# Tuning an antibody against ribonuclease VapC

The starting design is an antibody Fv, a pair of heavy-chain and light-chain variable domains, modelled against the bacterial ribonuclease VapC.

Target: MVILDTNVLSELMRPVPEQVVAAWADSQPRRSLYTATIVQAEILAGVATLPKGQRRQLLEQRVRAIFDEVLSDRVLPISEGAAKCYAQIYAVRRDLGRPISMPDGFIAAVAMEHGATIATRDTGGFEGLGLQLINPWRA

Starting design: VH: QVQLVQSGAEVKKPGSSVKVSCKASGYTLTLSIISWVRQAPGQGLEWIGGIVQLYGTANYNAKFQGRVTITVDKSTTTAYMELSSLRSEDTAVYFCARLYFDESGSFKIVWGQGTTVTVSS VL: DIQMTQSPSSLSASVGDRVTITCKASQSVSIYLAWYQQKPGKAPKFLIYAADILASGVPDRFSGSGSGTDFTLTISSLQPEDFATYFCQQSFSDVRTFGQGTKLEIK

Structure prediction before any mutation:
């Protein structure tokens, strides 16, 4: 189980993504690729803030293709279990002097709840939590 | 084992079109990026464009915009590059290329064997 | 389009020499820079990606560095098989561009 962070999904939604990231994603078993609802919200909000026009329409098509064909039904919610994991993550990162943002904290919480790997460009953002991390740009 | 097999060499007259095929063997990839690159004799590499199979839309170098069309036929796993209004300076070897990440965790690039297009009057 | 300028255009060096090739972008490309090696009559070979990561099977005498606009490929001790032309390529833009190439001749 691999949870794709916002920066990974945003890269895959470029007209021509970085080829090492695309190749990595294509090599993964499709049923292993997940994301979280907080990531989906960030992506949809990013689209919603674009001016109407061809660029936005094409991005909407790519977003739909990824969520429907790559991630179909594999968008994990913030459960009560994730909320408990979040509290532990928040406390650990504060004790390290490296506070975590709420969106990243919930991505980490969902990953911790499910024993999942996080795929992200920014592995440093998730350090100190005992999570499995992969950076597709440097894989 | 992924291979890209391109169509054979072509001799064309100025003003005509050429359509080069690039067939992928081994398996079909949905997020695969198929890129087209050319190299004129004694010259460097020039990126023509690329296409993601999932999206079906291509991006092109502005130099070729309006003269080039890149497509993918998912049923045959074949990419095509068509260049129109050919000029003598379009004489080059045309390559298709694809990067893949194998199960051993290695990145490998697969190039087609190249297609020589000669434009002569 | 982002223009990539390589320097030098050509050079000659002896086996065992340390060689440095530079690539300058017309605007920032962050770390999204690759290096390719091409021998005469062959397709290019993927050498380095993400500015500093060696592709699979590339000898560790090759290294890359840089970010933003200025990038360097270094060969620490030239071997006879390193005779080739080297190209940088940026992938920051949806429209990729190559440098003009650097021809390395071994004496």
């Amino acid at each position: 189980m691999v949870i794709l962070d916002t920066n990974v999904l945003s890269e895959l939604m470029r007209p021509v993504p970085e080829q090492v990231v695309a190749a990595w994603a294509d090599s993964q078993p499709r049923r292993s690729l997940y994301t979280a609802t907080i990531v989906q919200a960030e992506i949809l909000a990013g689209v919603a803030t674009l001016p109407k026009g061809q660029r936005r329409q094409l991005l909407e098509q790519r977003v739909r293709a990824i969520f429907d064909e790559v991630l179909s039904d594999r968008v994990l919610p913030i459960s009560e279990g994730a909320a408990k994991c979040y509290a532990q993550i928040y406390a650990v990162r504060r004790d390290l002097g490296r506070p975590i943002s709420m969106p990243d904290g919930f991505i980490a919480a969902v990953a911790m709840e499910h024993g999942a790997t996080i795929a992200t460009r920014d592995t440093g953002g998730f350090e100190g939590l005992g999570l499995q991390l992969i950076n597709p740009w440097r894989a | 084992q992924v291979q890209l097999v391109q169509s054979g060499a072509e001799v064309k007259k100025p003003g005509s079109s050429v359509k080069v095929s690039c067939k992928a063997s081994g398996y079909t990839l949905t997020l695969s990026i198929i890129s087209w690159v050319r190299q004129a004799p004694g010259q460097g590499l020039e990126w023509i464009g690329g296409i993601v199979q999932l999206y079906g839309t291509a991006n092109y170098n502005a130099k070729f915009q309006g003269r080039v069309t890149i497509t993918v036929d998912k049923s045959t796993t074949t990419a095509y590059m068509e260049l129109s209004s050919l000029r003598s300076e379009d004489t080059a070897v045309y390559f298709c290329a694809r990067l893949y990440f194998d199960e051993s965790g290695s990145f490998k690039i697969v190039w087609g064997q190249g297609t020589t297009v000669t434009v002569s009057s | 389009d982002i223009q990539m300028t390589q320097s030098p255009s050509s050079l000659s060096a002896s086996v065992g020499d340390r060689v440095t090739i530079t690539c300058k972008a017309s605007q920032s490309v962050s770390i999204y820079l690759a290096w390719y090696q091409q021998k005469p009559g062959k397709a290019p070979k993927f050498l380095i990606y993400a500015a500093d990561i060696l592709a699979s099977g590339v000898p560790d005498r090759f290294s890359g560095s840089g970010s933003g606009t200025d990038f360097t490929l270094t060969i620490s001790s030239l071997q006879p098989e390193d005779f080739a032309t080297y190209f940088c390529q940026q992938s920051f833009s949806d429209v990729r561009t190559f440098g003009q190439g650097t021809k390395l001749e071994i004496k």

Numbering runs sequentially along each chain, and residues without a chain label belong to the target. The heavy chain covers the helices bearing Ala23, Asp26 and Ile66. The light chain meets Arg121 and the tail around Arg138, and both chains grip the loop from Arg14 to Glu18.

All structures and binding changes here are computed predictions, not lab measurements. Each step alters the parent sequence, the best design up to that point.

## 1. Light-chain Asp94

Is predicted binding preserved, improved or reduced after changing light-chain aspartate 94 to isoleucine? This CDR-L3 residue forms a salt bridge with Arg14 and rests against Pro15.

Prediction: Greatly reduced.

No reliable bound arrangement emerges. A hydrocarbon side chain cannot pair with Arg14, which probably matters in this parent sequence. The aspartate stays.

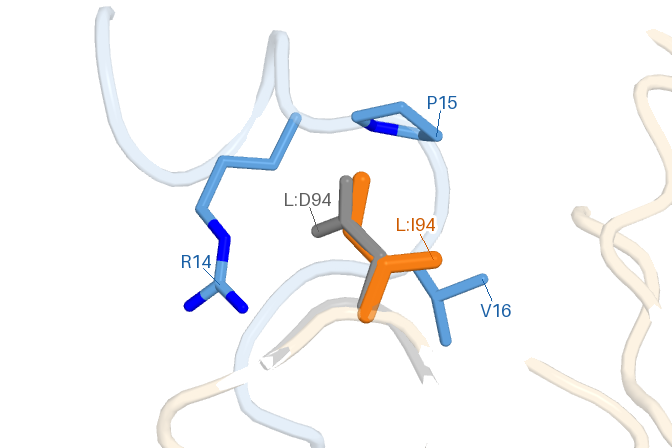
Light-chain aspartate 94 (gray) to isoleucine (orange), overlaid on the parent pose beside target Arg14, Pro15 and Val16 (blue). Throughout, dashed lines are the polar contacts of just the one model drawn; a bond that most other predictions lack is treated as absent in the text.

## 2. Heavy-chain Leu31 and light-chain Ser91

Is the antibody predicted to bind better with heavy-chain leucine 31 to tyrosine and light-chain serine 91 to glycine? The CDR-H1 leucine touches Ala25 and Asp26, while the CDR-L3 serine hydrogen-bonds to Arg14 and Glu18.

Prediction: No, about the same.

The tyrosine reaches Leu12, Ala22 and Ile66, but the glycine makes no lasting contact. Gains and losses may cancel, and neither substitution is kept.

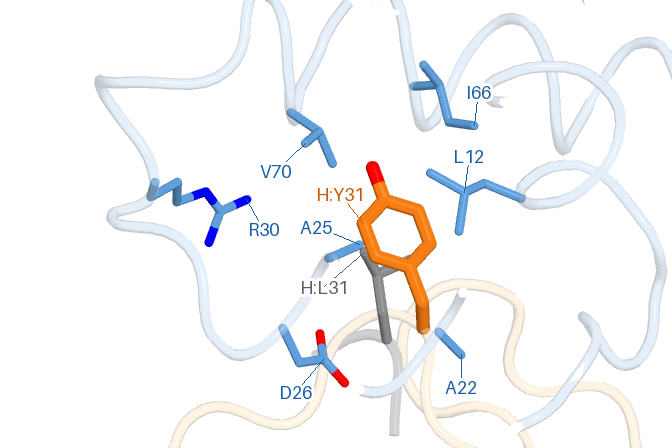
Heavy-chain leucine 31 to tyrosine, with target Leu12, Ala22, Asp26 and Ile66.

## 3. Light-chain Arg96

Light-chain arginine 96 to tyrosine: keep or toss? This CDR-L3 arginine hydrogen-bonds to the backbone of Val16 and Pro17 and lies near Arg14.

Prediction: Keep; modelled binding improves greatly.

The tyrosine lies against Val16 and Gln19 and bonds to the backbone of Pro17 and Gln19. It likely relieves repulsion between positive charges while still holding the loop.

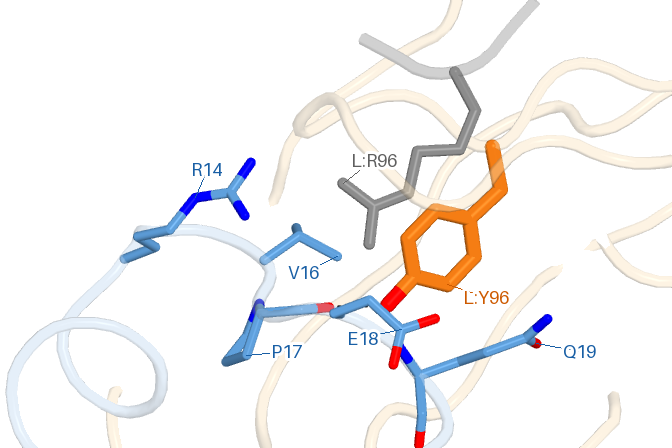
Light-chain arginine 96 to tyrosine, with target Arg14 through Gln19.

## 4. Heavy-chain Leu31

Does changing heavy-chain leucine 31 to proline preserve, improve or reduce computed binding? The leucine now touches Ala25, Asp26 and Val70, and its backbone bonds to Asp26.

Prediction: It is reduced.

Proline meets Asp26 and Ser27 but loses the hydrogen bond, plausibly because it has no backbone NH to donate. The leucine stays.

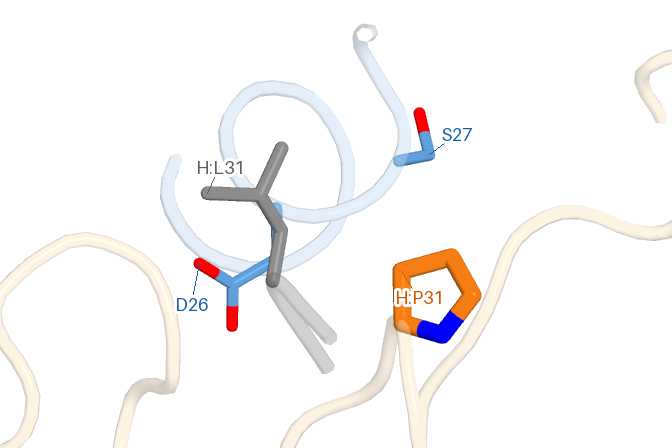
Heavy-chain leucine 31 to proline near target Asp26 and Ser27, with the parent overlaid on the new pose.

## 5. Heavy-chain Leu29

Is modelled binding better with heavy-chain leucine 29 to glycine? In the parent sequence, this CDR-H1 residue bonds to Arg30 through its backbone.

Prediction: Yes, better.

Glycine only grazes Asp26, but neighbouring heavy-chain Thr30 gains hydrogen bonds to Asp26 and Arg30. Added flexibility may let the loop settle against the helix. The glycine carries forward.

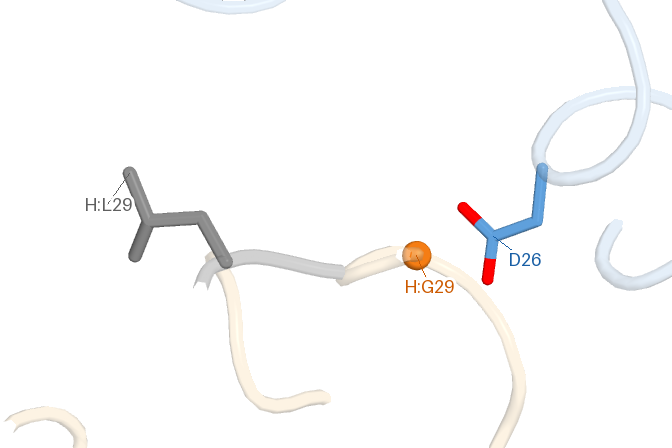
Heavy-chain leucine 29 to glycine near target Asp26, with the parent overlaid on the new pose.

## 6. Heavy-chain Ile33

Heavy-chain isoleucine 33 to proline: keep or toss? This CDR-H1 isoleucine sits against Val16 and Pro17.

Prediction: Keep; computed binding improves.

Proline retains only the Val16 contact, and the salt bridge from light-chain Asp94 drops away. The contacts do not explain the gain, though proline may stiffen a useful loop shape.

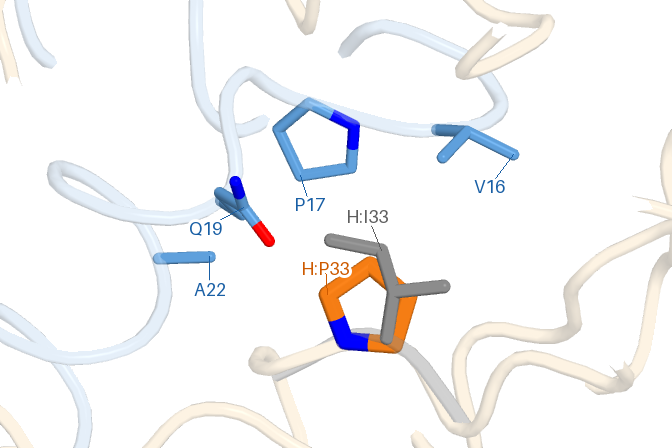
Heavy-chain isoleucine 33 to proline, with target Val16, Pro17, Gln19 and Ala22.

## 7. Light-chain Ile31

Is predicted binding preserved, improved or reduced by changing light-chain isoleucine 31 to aspartate? The isoleucine, in CDR-L1, leans on Arg138.

Prediction: Preserved.

Aspartate forms a salt bridge with Arg138, but the attraction may only repay the cost of pulling water off both charges. The parent sequence stands.

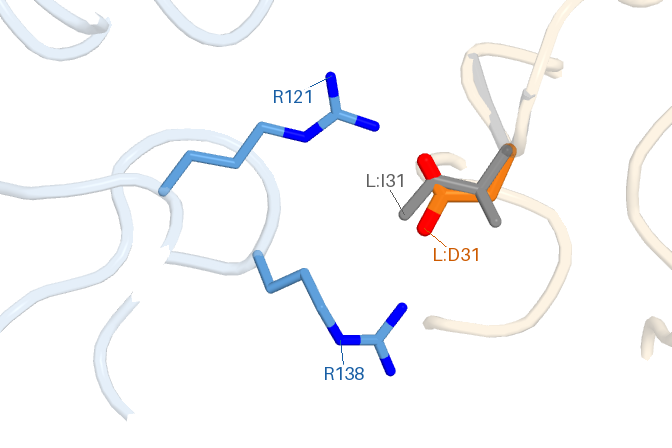
Light-chain isoleucine 31 to aspartate, with target Arg121 and Arg138.

## 8. Light-chain Ser91

Is the antibody expected to bind better with light-chain serine 91 to isoleucine? The serine sits against Glu18 and Gln19, hydrogen-bonding to the glutamate.

Prediction: No, far worse.

Isoleucine touches both residues without that bond, and light-chain Gln89 loses its bond to Gln19. Since glycine is tolerated in step 2's pair, crowding seems a likelier cause than the missing hydroxyl alone. The serine stays.

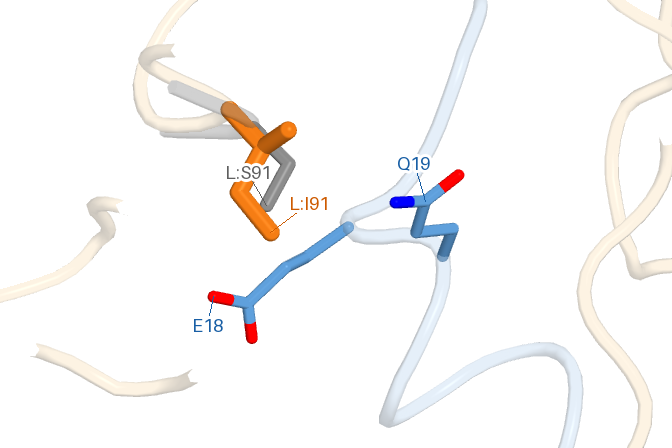
Light-chain serine 91 to isoleucine, with target Glu18 and Gln19.

## 9. Heavy-chain Tyr55 and light-chain Tyr32

Heavy-chain tyrosine 55 to alanine, plus light-chain tyrosine 32 to tryptophan: keep or toss? The first, in CDR-H2, bonds to the Leu12 backbone and covers Arg62, Ala65 and Ile66. The second, in CDR-L1, touches Glu18 and Trp137 and bonds to Arg121.

Prediction: Toss; modelled binding worsens sharply.

Alanine keeps Arg62 and gains a backbone bond to Gln61, but gives up the rest. Tryptophan touches the same neighbours without bonding to Arg121. Either loss could be responsible.

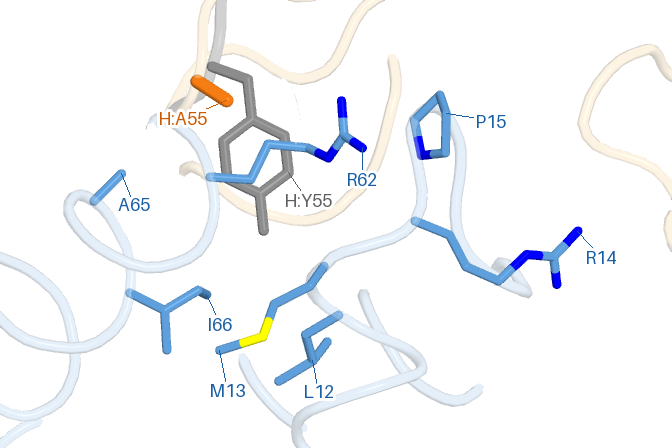
Heavy-chain tyrosine 55 to alanine, with target Leu12, Arg62, Ala65 and Ile66.

## 10. Heavy-chain Leu31 and light-chain Ser91

What happens to predicted binding with heavy-chain leucine 31 to aspartate and light-chain serine 91 to tyrosine? Here the leucine touches Leu12 and bonds through its backbone to Asp26. The serine still meets Glu18 and Gln19.

Prediction: It is greatly reduced.

The variant has no dependable docking position. Aspartate may repel Asp26 and tyrosine may crowd Glu18, but the effects cannot be separated. Both are dropped.

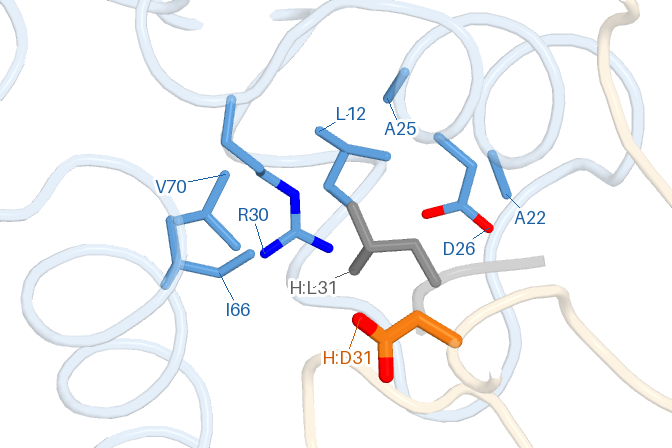
Heavy-chain leucine 31 to aspartate, overlaid on the parent pose near target Leu12, Asp26 and Val70.

## 11. Heavy-chain Thr30 and Leu54

Is computed binding better with heavy-chain threonine 30 to glutamate and heavy-chain leucine 54 to asparagine? The threonine bonds to Asp26 and Arg30, and the CDR-H2 leucine lies across Ala65, Ile66 and Glu69.

Prediction: No, much worse.

The new glutamate loses Arg30 and approaches the negatively charged Glu69. Asparagine trades nonpolar packing for a hydrogen bond to Glu69. Repulsion, lost packing or both may be to blame, and neither substitution is kept.

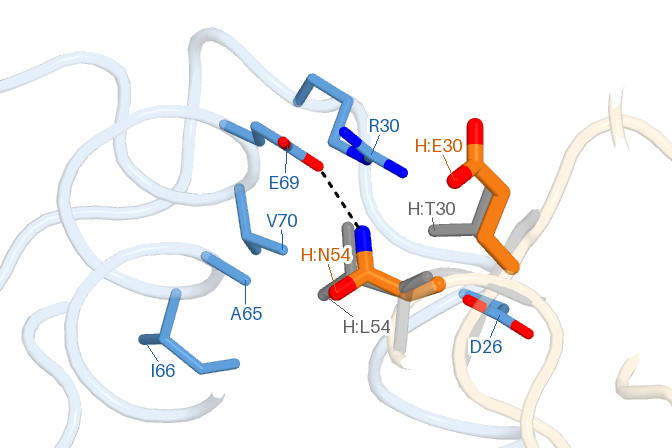
Heavy-chain threonine 30 to glutamate and leucine 54 to asparagine, with target Asp26, Arg30, Ala65 and Glu69.

## 12. Heavy-chain Tyr27

Heavy-chain tyrosine 27 to tryptophan: keep or toss? This CDR-H1 tyrosine touches Asp26 and hydrogen-bonds to it.

Prediction: Either; modelled binding is essentially unaffected.

Tryptophan finds no consistent partner on the target, suggesting that the tyrosine's contact is dispensable. The parent sequence is retained.

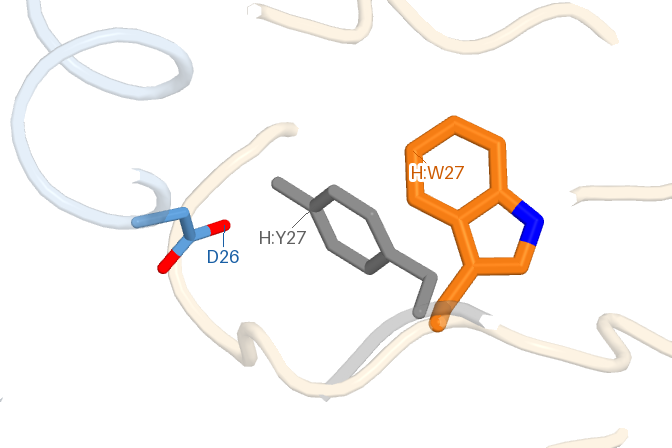
Heavy-chain tyrosine 27 to tryptophan, with target Asp26.

## 13. Heavy-chain Pro33

Is predicted binding preserved, improved or reduced after changing heavy-chain proline 33 to serine? The proline rests on Val16.

Prediction: Reduced.

Serine bonds to Asp26 and the backbone of Ala22 and Ala23, while heavy-chain Tyr27 and Thr30 lose their bonds to Asp26. As in step 6, loop shape may matter more than added contacts. The proline stays.

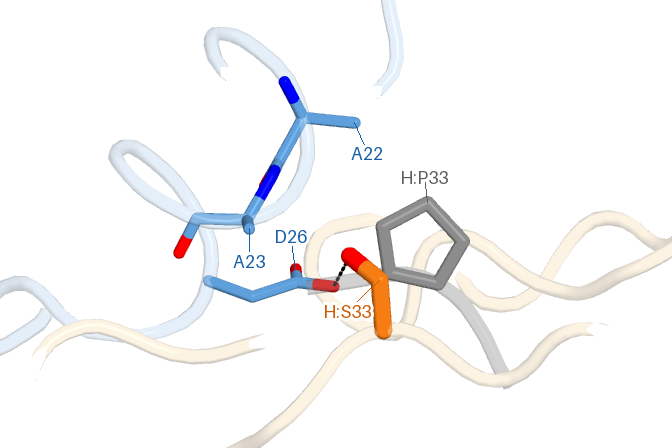
Heavy-chain proline 33 to serine near target Ala22, Ala23 and Asp26, with the parent overlaid on the new pose.

## 14. Heavy-chain Leu99 and light-chain Ile31

Is the antibody predicted to bind better with heavy-chain leucine 99 to glycine and light-chain isoleucine 31 to aspartate? The CDR-H3 leucine contacts Gln19, Val20 and Ala23, and the isoleucine contacts Arg138.

Prediction: Yes, better.

The glycine backbone bonds to Gln19, and aspartate pairs with Arg121. The aspartate alone makes little difference in step 7, so the gain probably depends on glycine, perhaps by letting the backbone approach the helix. Both carry forward.

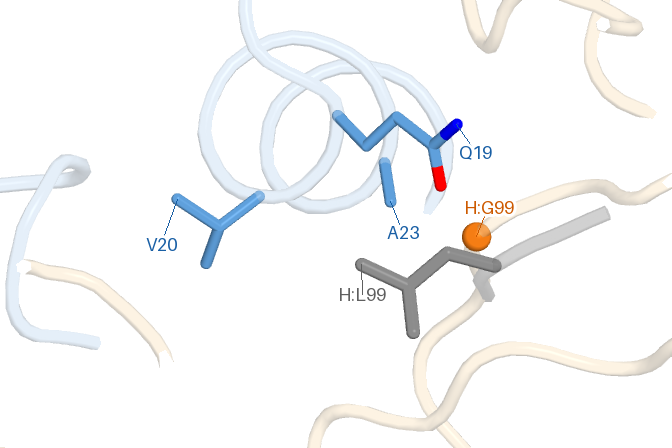
Heavy-chain leucine 99 to glycine, with target Gln19, Val20 and Ala23.

## 15. Heavy-chain Phe107

Heavy-chain phenylalanine 107 to isoleucine: keep or toss? This CDR-H3 ring spans Gln19, Val20 and Ala23.

Prediction: Either; computed binding is about the same.

Isoleucine holds Val20 while heavy-chain Ile109 picks up Gln19, which may compensate for the missing ring. The phenylalanine stays.

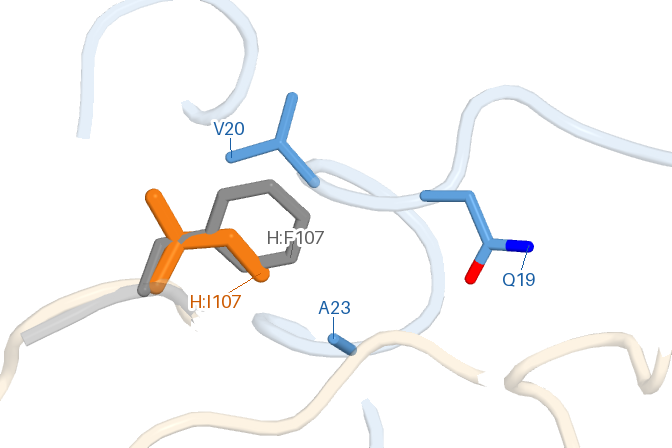
Heavy-chain phenylalanine 107 to isoleucine, with target Gln19, Val20 and Ala23.

## What VapC wants from a binder

The best design combines heavy-chain Gly29, Pro33 and Gly99 with light-chain Asp31 and Tyr96. It is predicted to bind far better than the starting design.

Final design: VH: QVQLVQSGAEVKKPGSSVKVSCKASGYTGTLSPISWVRQAPGQGLEWIGGIVQLYGTANYNAKFQGRVTITVDKSTTTAYMELSSLRSEDTAVYFCARGYFDESGSFKIVWGQGTTVTVSS VL: DIQMTQSPSSLSASVGDRVTITCKASQSVSDYLAWYQQKPGKAPKFLIYAADILASGVPDRFSGSGSGTDFTLTISSLQPEDFATYFCQQSFSDVYTFGQGTKLEIK

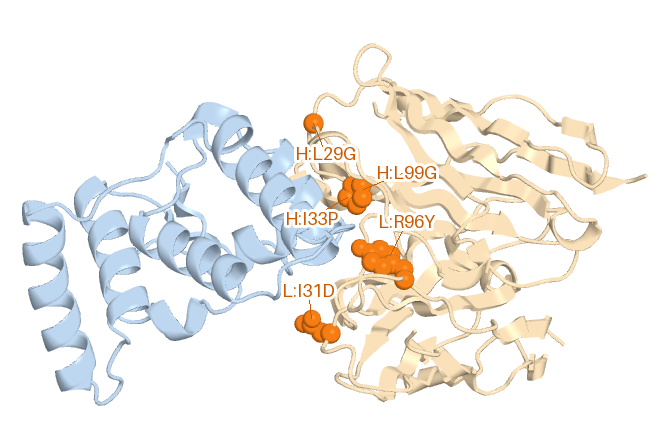
The final complex, with the target pale blue, the antibody pale orange and the substituted side chains as orange spheres.

Along the target loop from Arg14 to Glu18, the predictions favor an acid at light-chain 94, tyrosine over arginine at light-chain 96, and a small residue at light-chain 91.

Against the helix bearing Asp26, they favor residues that seem to act through the backbone: glycine at heavy-chain 29, proline at heavy-chain 33 and probably glycine at heavy-chain 99. Heavy-chain 31 appears to suit a large, uncharged side chain with a free backbone NH.

Paired substitutions give less certain support for keeping heavy-chain Leu54 and Tyr55 over the nonpolar patch at Ala65, heavy-chain Thr30 near Asp26, and light-chain Tyr32 beside Arg121. Heavy-chain 27 and 107 and light-chain 31 look more forgiving.

The predictions argue against positive charge beside Arg14, bulk at light-chain 91, proline at heavy-chain 31 and, more tentatively, acids near Asp26 or Glu69.